# Reading a minibinder interface, side chain by side chain

Our target is a zinc finger CGNR domain-containing protein from Peribacillus glennii: MDMSKDRSDITRLTVLGESLCLDFANTVGWHASSEPQEWISDYGQLAKWSVHAGVITEEKKNELLIQSIQFADEANQVYTEAIELREAIYRIFKDEIYKGEINREDLAVLNRWIKRSFSYLEIIKPSASYRLSFNGTKELDQMIWPIVQSAMDLLTSEDKKRVKQCEGGTCGWLFLDTSRNKSRRWCSMEDCGNRAKAKRHYNRKKHENLTKH

We start from this 94-residue minibinder: QLELLKLFLEDDDDDDDEDEDEAVSKLIDALYAFFQEVKSKGSPTKSDYEEYKKAIEALMNKFGSSGGSSSTNRTAYKLAKFIYQYFQKKIQQQ

Here is the predicted structure of the unmutated complex.
Amino acid sequence: MDMSKDRSDITRLTVLGESLCLDFANTVGWHASSEPQEWISDYGQLAKWSVHAGVITEEKKNELLIQSIQFADEANQVYTEAIELREAIYRIFKDEIYKGEINREDLAVLNRWIKRSFSYLEIIKPSASYRLSFNGTKELDQMIWPIVQSAMDLLTSEDKKRVKQCEGGTCGWLFLDTSRNKSRRWCSMEDCGNRAKAKRHYNRKKHENLTKH
Amino acid sequence: QLELLKLFLEDDDDDDDEDEDEAVSKLIDALYAFFQEVKSKGSPTKSDYEEYKKAIEALMNKFGSSGGSSSTNRTAYKLAKFIYQYFQKKIQQQ
Repeated sequence: MDMSKDRSDITRLTVLGESLCLDFANTVGWHASSEPQEWISDYGQLAKWSVHAGVITEEKKNELLIQSIQFADEANQVYTEAIELREAIYRIFKDEIYKGEINREDLAVLNRWIKRSFSYLEIIKPSASYRLSFNGTKELDQMIWPIVQSAMDLLTSEDKKRVKQCEGGTCGWLFLDTSRNKSRRWCSMEDCGNRAKAKRHYNRKKHENLTKH
Repeated sequence: QLELLKLFLEDDDDDDDEDEDEAVSKLIDALYAFFQEVKSKGSPTKSDYEEYKKAIEALMNKFGSSGGSSSTNRTAYKLAKFIYQYFQKKIQQQ
């Protein structure tokens, strides 16, 4: 992933598409570094990312942008709370990977969002099957509700054991390792994986040279 | 951002393959970004607000004359009108 590109164009941010809550956590470039790169700079970018991630339609985004201008303080509050939630989700799954025990304050953030979101949840039957769906609303935070559901579902499932953090330097992205042997190490072989393999090759050659006469 | 809006007004004949709804949706994004930039600046002058209002009025006239062609066009007009009224109020306050 090239994190030096223009961050004003949210469509340049890769969406892994494996788990929505992890995709949301990955809206920060170099998340494990001392200088993480924020992609979601305001409410508008949150709404645009939500289209990019497939959470809302372009039409819904346009409606929300108008509402956000009309209710600017409320929209900024939603943005601030969304960033807080993102960082809580990031830390929750890091703790699952490395500590096995989740920070209570981070879990409280997620639980507060679950309570806030669930009043909008209903069962629908759009075709042959029933599914959960959030009821059509004009709430400024509606793009967050499926993300909250994703985090809740992942954390309460056996799939939480497949959540890993990218080994590509300070990338820090979270991904869902669905490989047969749980052997995936990087968020993307095309970027972080190839970078790591090139470094390992260099270090092996250096070691071999040091041990030879 | 004002320069991006002016370019949108001028660039009508290139890329005939672009979906009208997609183009108008990009305009909505640009209008939003422009407005947020204006609000983040320190103290725009009355002359600045007059210039901004003039640019927005041109967009309103473009979408108003094609009026009601799509829900996306109506949304763009609604947003431009809200921004226009905001600038008008700022001019009257000075």

The site is mostly helical. The target offers a hydrophobic patch at L65, I66 and I69, with charged residues such as K48, E58 and K61 nearby, and the binder faces it with helices 2 and 4. Every structure and binding change here comes from a model assessing predicted interfaces, with nothing measured. Each variant is built on the best design so far, which we call the reference.

## 1. Y32L

We begin in binder helix 2 with Y32L. The tyrosine lies against target G44, L65 and I69 and hydrogen-bonds to the G44 backbone.

Predicted engagement of the target wanes sharply, and the model cannot place the binder reliably. Leucine is still hydrophobic, but it has neither the broad ring nor the hydroxyl, so probably one or both matter. We keep tyrosine.

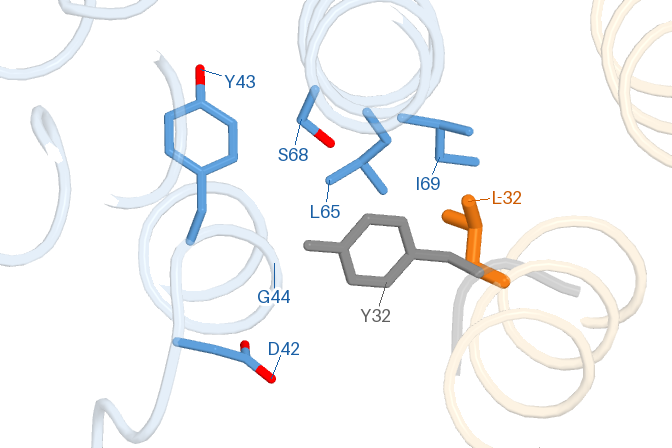
Y32L near target G44, L65 and I69, with the old side chain gray, the new one orange and target residues blue. In every panel, a dashed line is a polar contact in that particular model; a bond that most other predictions lack is treated as absent in the text.

## 2. A33D+Q36A+E37D

Further along helix 2, we try A33D+Q36A+E37D. Q36 only grazes target I69, and the other two have no lasting contact.

Relative to the reference, this variant probably binds about the same. D33 forms a salt bridge with target K48, A36 brushes target D42, and D37 stays free. A new salt bridge evidently guarantees nothing, perhaps because exposed charges are already content in water. The reference stands.

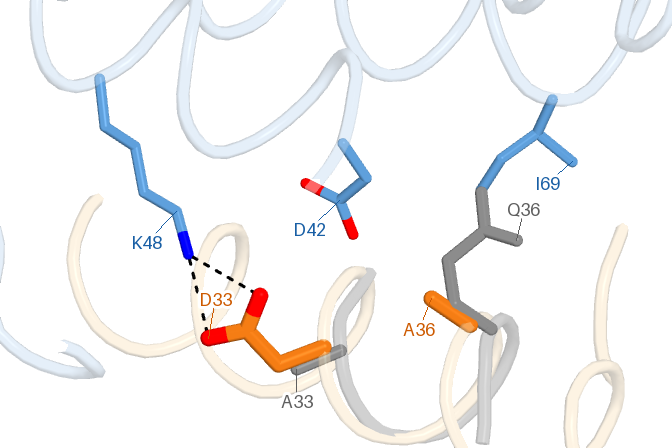
A33D and Q36A with target D42, K48 and I69.

## 3. F8L

F8L takes us to helix 1, where the phenylalanine makes no regular contact with the target.

The model reports essentially unaltered binding. Leucine stays clear of the target too, which likely explains the indifference. We leave F8 in place.

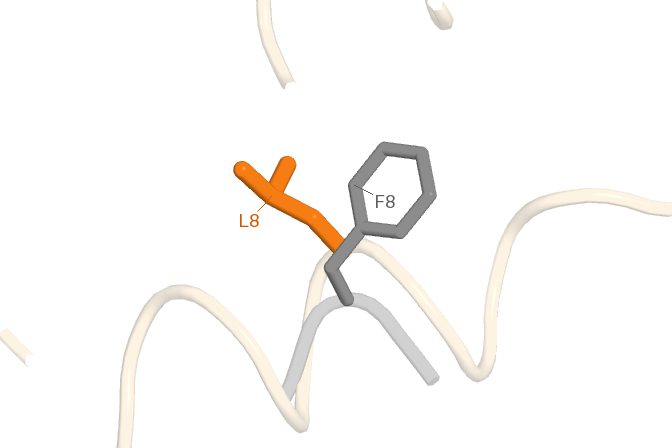
F8L, with no target residue close enough to draw.

## 4. S25L+D29E+F82W

Now take S25L+D29E+F82W. In helix 2, S25 hydrogen-bonds to target E58 and K61, while D29 rests against target K48 and pairs with K61, close to the like charge of E58. In helix 4, F82 covers target I69 and Q70.

These changes are predicted to make the binder much worse, and no dependable pose emerges. Every side chain grows and position 25 loses its hydroxyl, so crowding or lost hydrogen bonding could be responsible. We keep none.

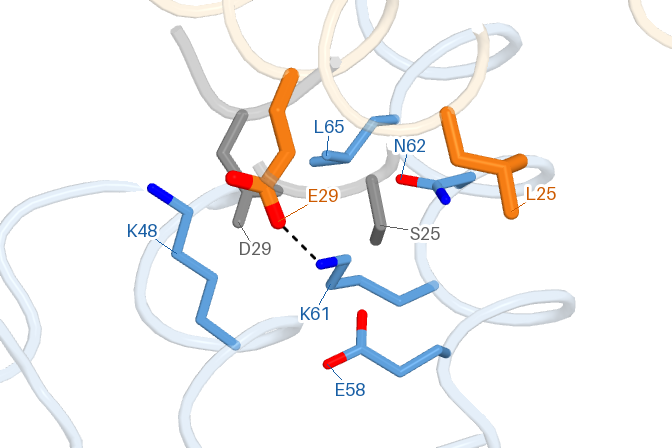
S25L and D29E with target K48, E58 and K61.

## 5. D15K+A33D+F35Y

Next comes D15K+A33D+F35Y. D15, in a loop, and A33 have no steady partner on the target; F35, in helix 2, leans on target I69.

Predicted engagement intensifies, and this becomes our reference. D33 again pairs with target K48, Y35 keeps a ring on I69, and K15 stays unengaged. Binder L79 also reaches I69, and S25 trades target K61 for N62. The salt bridge may help, but it also appeared in variant 2 without a gain, so we cannot credit any single change.

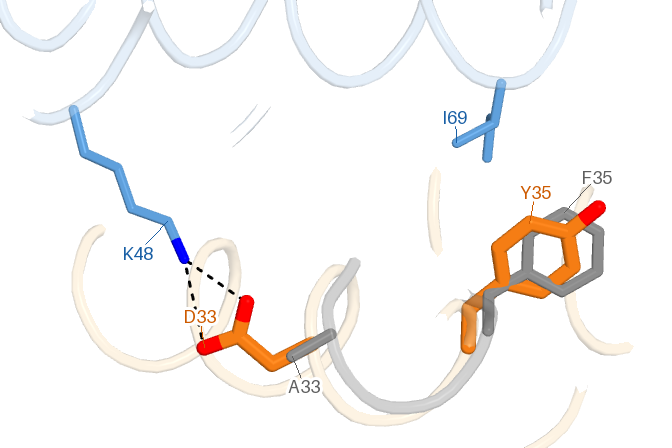
F35Y and A33D with target K48 and I69.

## 6. I28T+Y32K+F82Q

Consider I28T+Y32K+F82Q. I28, in helix 2, sits against target N62; Y32 and F82 both reach target I69.

Against the reference, this variant probably binds far worse, and its position on the target is uncertain. Polar or charged groups replace largely hydrophobic ones, plausibly leaving the target's patch poorly covered. The reference stays.

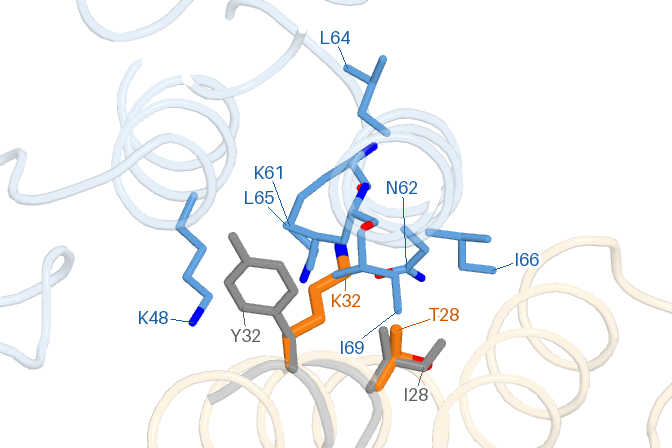
Y32K and I28T overlaid on the reference pose, near target N62, L65 and I69.

## 7. F82V

Here is F82V on its own, replacing the ring that lies over target I69 and Q70.

The model returns improved binding, and we carry V82 forward. Valine keeps those contacts and adds target I66. Binder I83 now meets I69, Q36 meets target D42, and Y32 shifts its hydrogen bond from target G44 to S68, although T75 leaves I66. A compact hydrophobic side chain may let helix 4 settle more snugly.

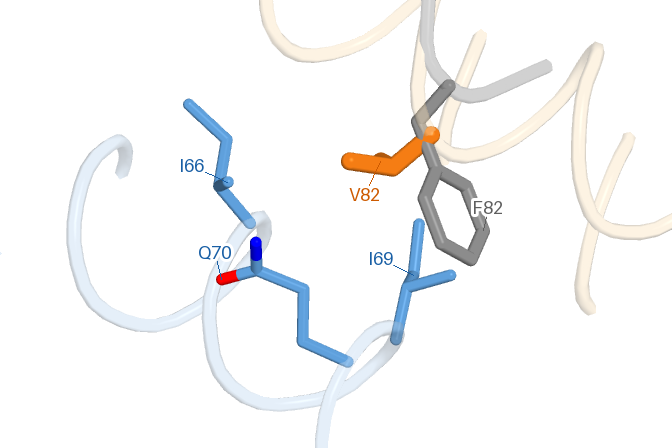
F82V with target I66, I69 and Q70.

## 8. D29K+Y35Q+K78R

Now we try D29K+Y35Q+K78R. D29 holds the salt bridge to target K61, Y35 rests on target I69, and K78, in helix 4, skims target I66.

The prediction is far weaker binding, with no trustworthy pose. A lysine at 29 would face the positive charges of target K48 and K61, and glutamine removes a ring from I69. Either could hurt, and we cannot separate them from K78R. We discard all three.

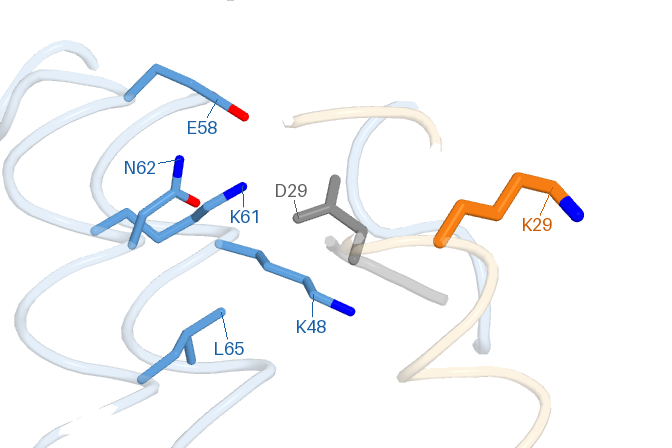
D29K overlaid on the reference pose, near target K48, E58 and K61.

## 9. A30D+Q36A+L79I

In A30D+Q36A+L79I, the old A30 has no settled contact, Q36 touches target D42, and L79, in helix 4, lies on target I66.

Modelled engagement strengthens, giving us a new reference. I79 spans target I66 and I69, A36 lightly brushes target R7 and D42, and D30 has no partner. Binder Y32 loses its bond to target S68. Isoleucine's branching may fit the patch better, though the changes arrive together and that remains an inference.

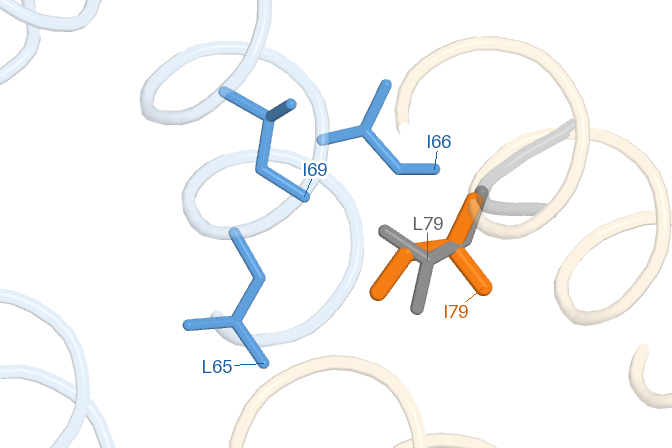
L79I with target L65, I66 and I69.

## 10. I79Y

Staying at that position, I79Y puts an aromatic ring where isoleucine meets target I66 and I69.

Relative to the reference, it probably binds much worse. Tyrosine keeps those partners and even adds target L65. But look at its binder neighbours: T75 loses target N62, and K78 and V82 lose I66. The ring seems to prop helix 4 away from the surface, so we keep isoleucine.

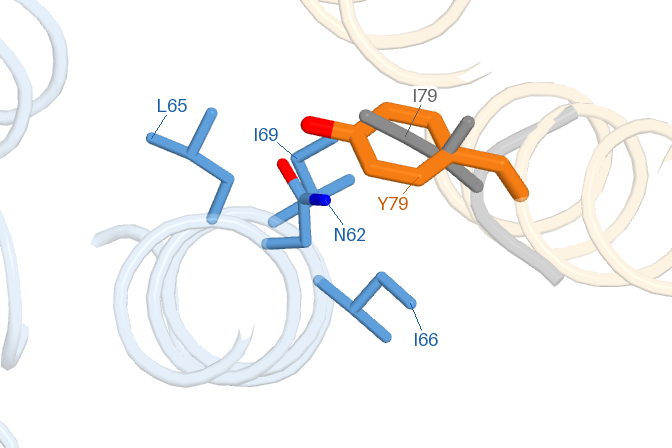
I79Y with target N62, L65, I66 and I69.

## 11. D29E+K39F

Back in helix 2, we have D29E+K39F. D29 sits among target K48, E58 and K61, and K39 only just reaches target A72.

The model points to impaired binding. E29 preserves the K61 salt bridge, while F39 finds no stable partner. Binder I28 gains target L65 and Y86 gains A72, but T75 and K78 lose target N62 and I66. The longer acid might nudge the helices out of place, though K39F could also be responsible. Neither is kept.

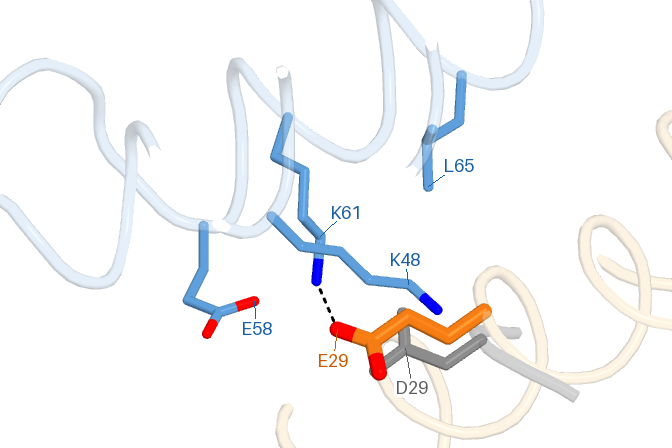
D29E with target K48, E58, K61 and L65.

## 12. A55V+T75H

Next is A55V+T75H. A55, in helix 3, has no regular target contact, and T75, in helix 4, touches target N62.

This pair is predicted to make the binder better, and both go into the reference. H75 spreads across target E59, N62, E63 and I66, while V55 stays off the interface. Histidine's polar ring seems suited to this border between acidic and hydrophobic surface. It is the likelier contributor, although valine could act through the binder's fold.

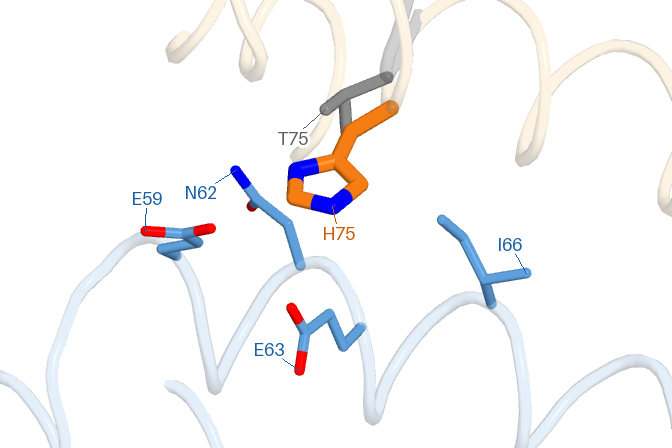
T75H with target E59, N62, E63 and I66.

## 13. I83Y

I83Y changes another helix 4 residue that rests on target I69.

Predicted engagement weakens. Tyrosine still touches I69, but the pose moves. Binder I28 picks up target L65 and I66, while H75 loses target N62 and I66, and K78 loses I66 too. As at position 79, extra bulk appears to unseat the neighbours. Isoleucine stays.

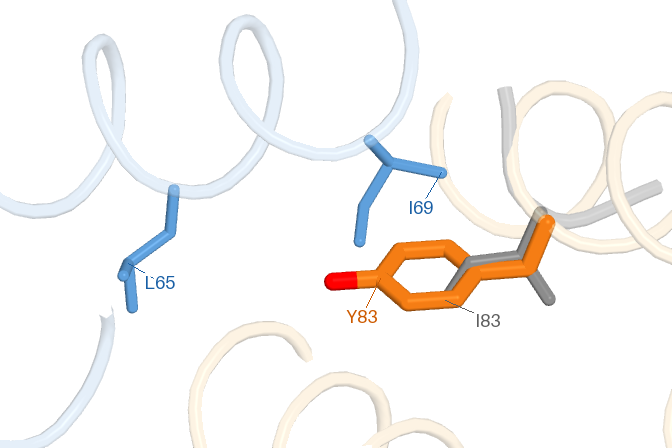
I83Y with target L65 and I69.

## 14. S25T

S25T adds a methyl group to the serine that hydrogen-bonds to target E58.

Compared with the reference, it probably binds about equally well. Threonine makes only glancing contact with target E58 and K61, which suggests that this hydrogen bond is dispensable, at least with a small replacement. We retain serine.

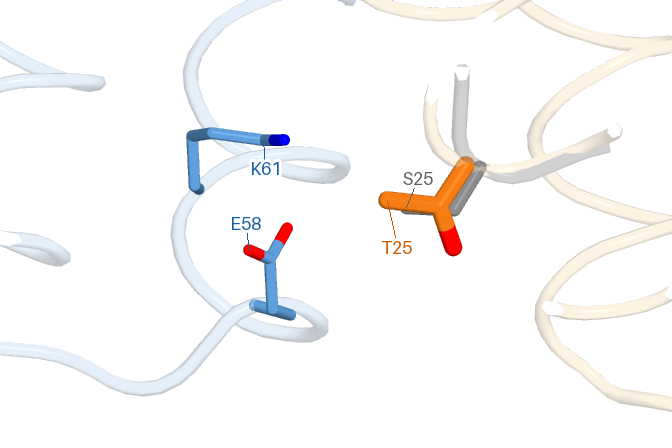
S25T with target E58 and K61.

## 15. S25Y+D29Y+I83M

Now consider S25Y+D29Y+I83M. The outgoing residues supply the hydrogen bond to target E58, the salt bridge to target K61 and a contact with target I69, respectively.

The model gives severely impaired binding and settles on no reliable pose. Tyrosine cannot replace the charge at 29, and two new rings may crowd this polar region. Methionine's share is unknown. The reference holds.

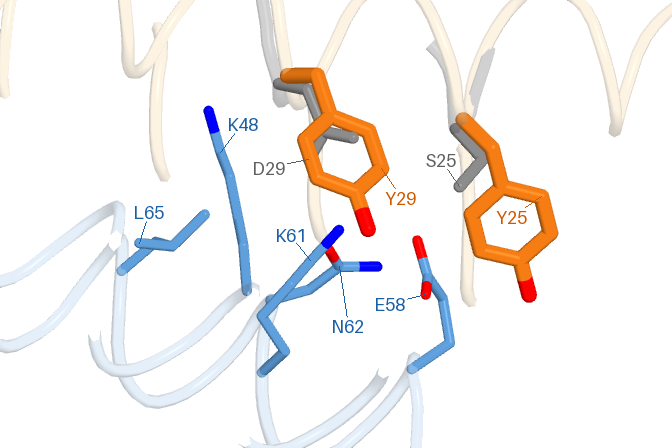
D29Y and S25Y overlaid on the reference pose, near target K48, E58 and K61.

## 16. S25Y+Y32F+I79V

Then we have S25Y+Y32F+I79V. In the reference, S25 bonds to target E58, Y32 is again bonded to the target's G44 backbone, and I79 spans target I66 and I69.

These changes are expected to weaken binding greatly. Y25 lies against E58 and hydrogen-bonds to target E59. F32 preserves the ring's packing but cannot bond to G44, and V79 no longer reaches I69. Either loss, or the bulk at 25, might explain the drop. We adopt none.

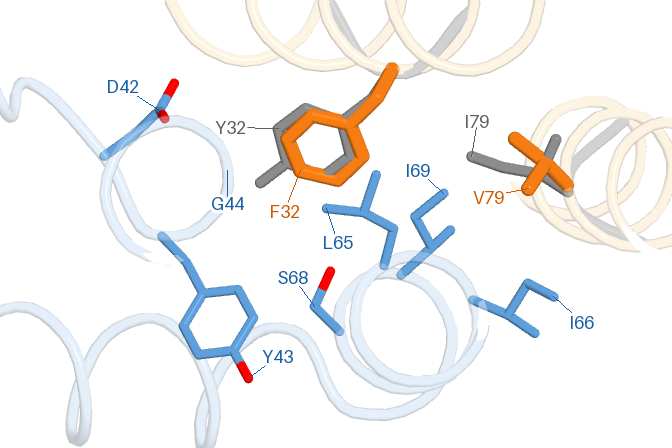
Y32F and I79V with target G44, L65, I66 and I69.

## 17. S71H

S71H alters a helix 4 serine that is only just within reach of target E59.

Predicted engagement persists much as before. Histidine does form a hydrogen bond with E59, but at the rim it may simply be replacing bonds to water. The reference is unchanged.

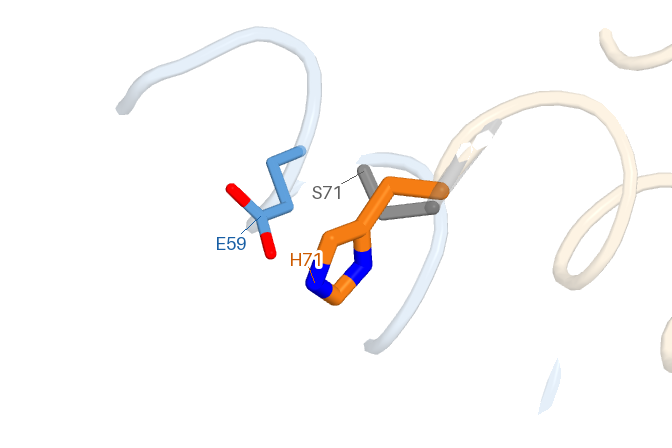
S71H with target E59.

## 18. Y32F+Y35A

Y32F+Y35A changes two tyrosines in helix 2. Y32 covers target G44, L65 and I69 and bonds to the G44 backbone; Y35 also rests on I69.

Relative to the reference, this variant probably binds far worse. F32 again keeps the packing without the hydrogen bond, and A35 hardly reaches I69. Both variants carrying Y32F fare badly, which casts suspicion on the missing hydroxyl, but neither isolates it, and losing the ring at 35 could matter as much. Both tyrosines stay.

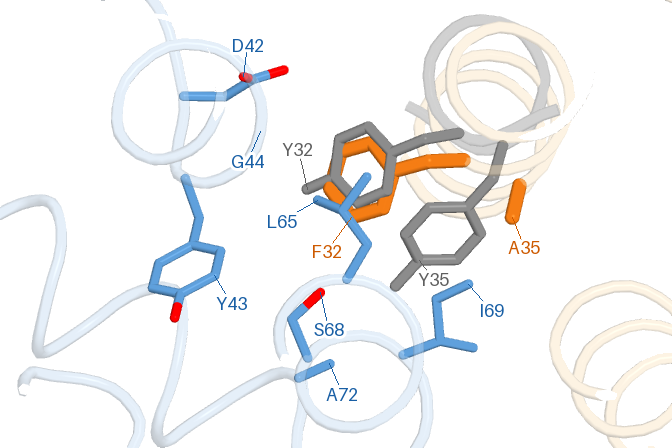
Y32F and Y35A with target G44, L65, I69 and A72.

## What this target wants

The best design is variant 12, which has a confidently modelled interface and is predicted to bind far better than the start. It carries D15K+A30D+A33D+F35Y+Q36A+A55V+T75H+L79I+F82V.

Its sequence is: QLELLKLFLEDDDDKDDEDEDEAVSKLIDDLYDFYAEVKSKGSPTKSDYEEYKKVIEALMNKFGSSGGSSSTNRHAYKIAKVIYQYFQKKIQQQ

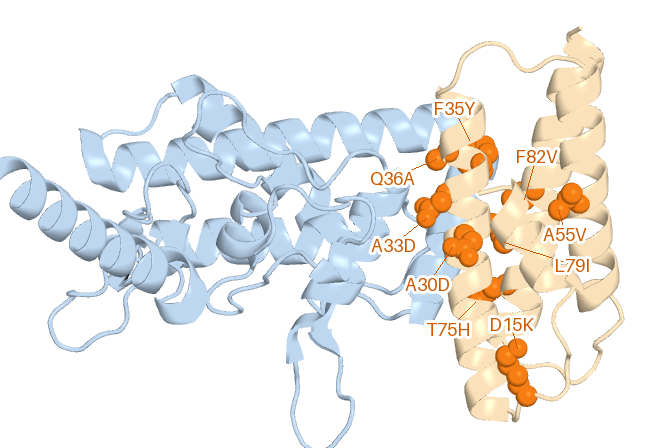
The final complex, with the target pale blue, the binder pale orange and side chains that differ from the start as orange spheres.

So what do the predictions favor? On binder helix 2, they favor tyrosine at 32, covering target L65 and I69 with its hydroxyl near the G44 backbone, and an aromatic ring at 35 against I69. Beside these, the best design keeps I28 on target N62, a short acid at 29 for target K61 and another at 33 for target K48. Position 25 accepts serine or threonine.

On helix 4, they favor compact, branched hydrophobic residues over target I66 and I69: isoleucine at 79 and 83, and valine at 82, the one gain we can assign to a single change. Histidine at 75 appears to suit the polar border, with K78 alongside on I66.

They argue against tyrosine at 79 or 83 and against giving up the tyrosine at 32. Less directly, since these changes come in combinations, they disfavor bulk at 25, replacing the aspartate at 29, and polar substitutes over the hydrophobic patch. An extra polar contact at the rim may bring no predicted gain, so judge each new side chain also by whether its neighbours stay seated on the target.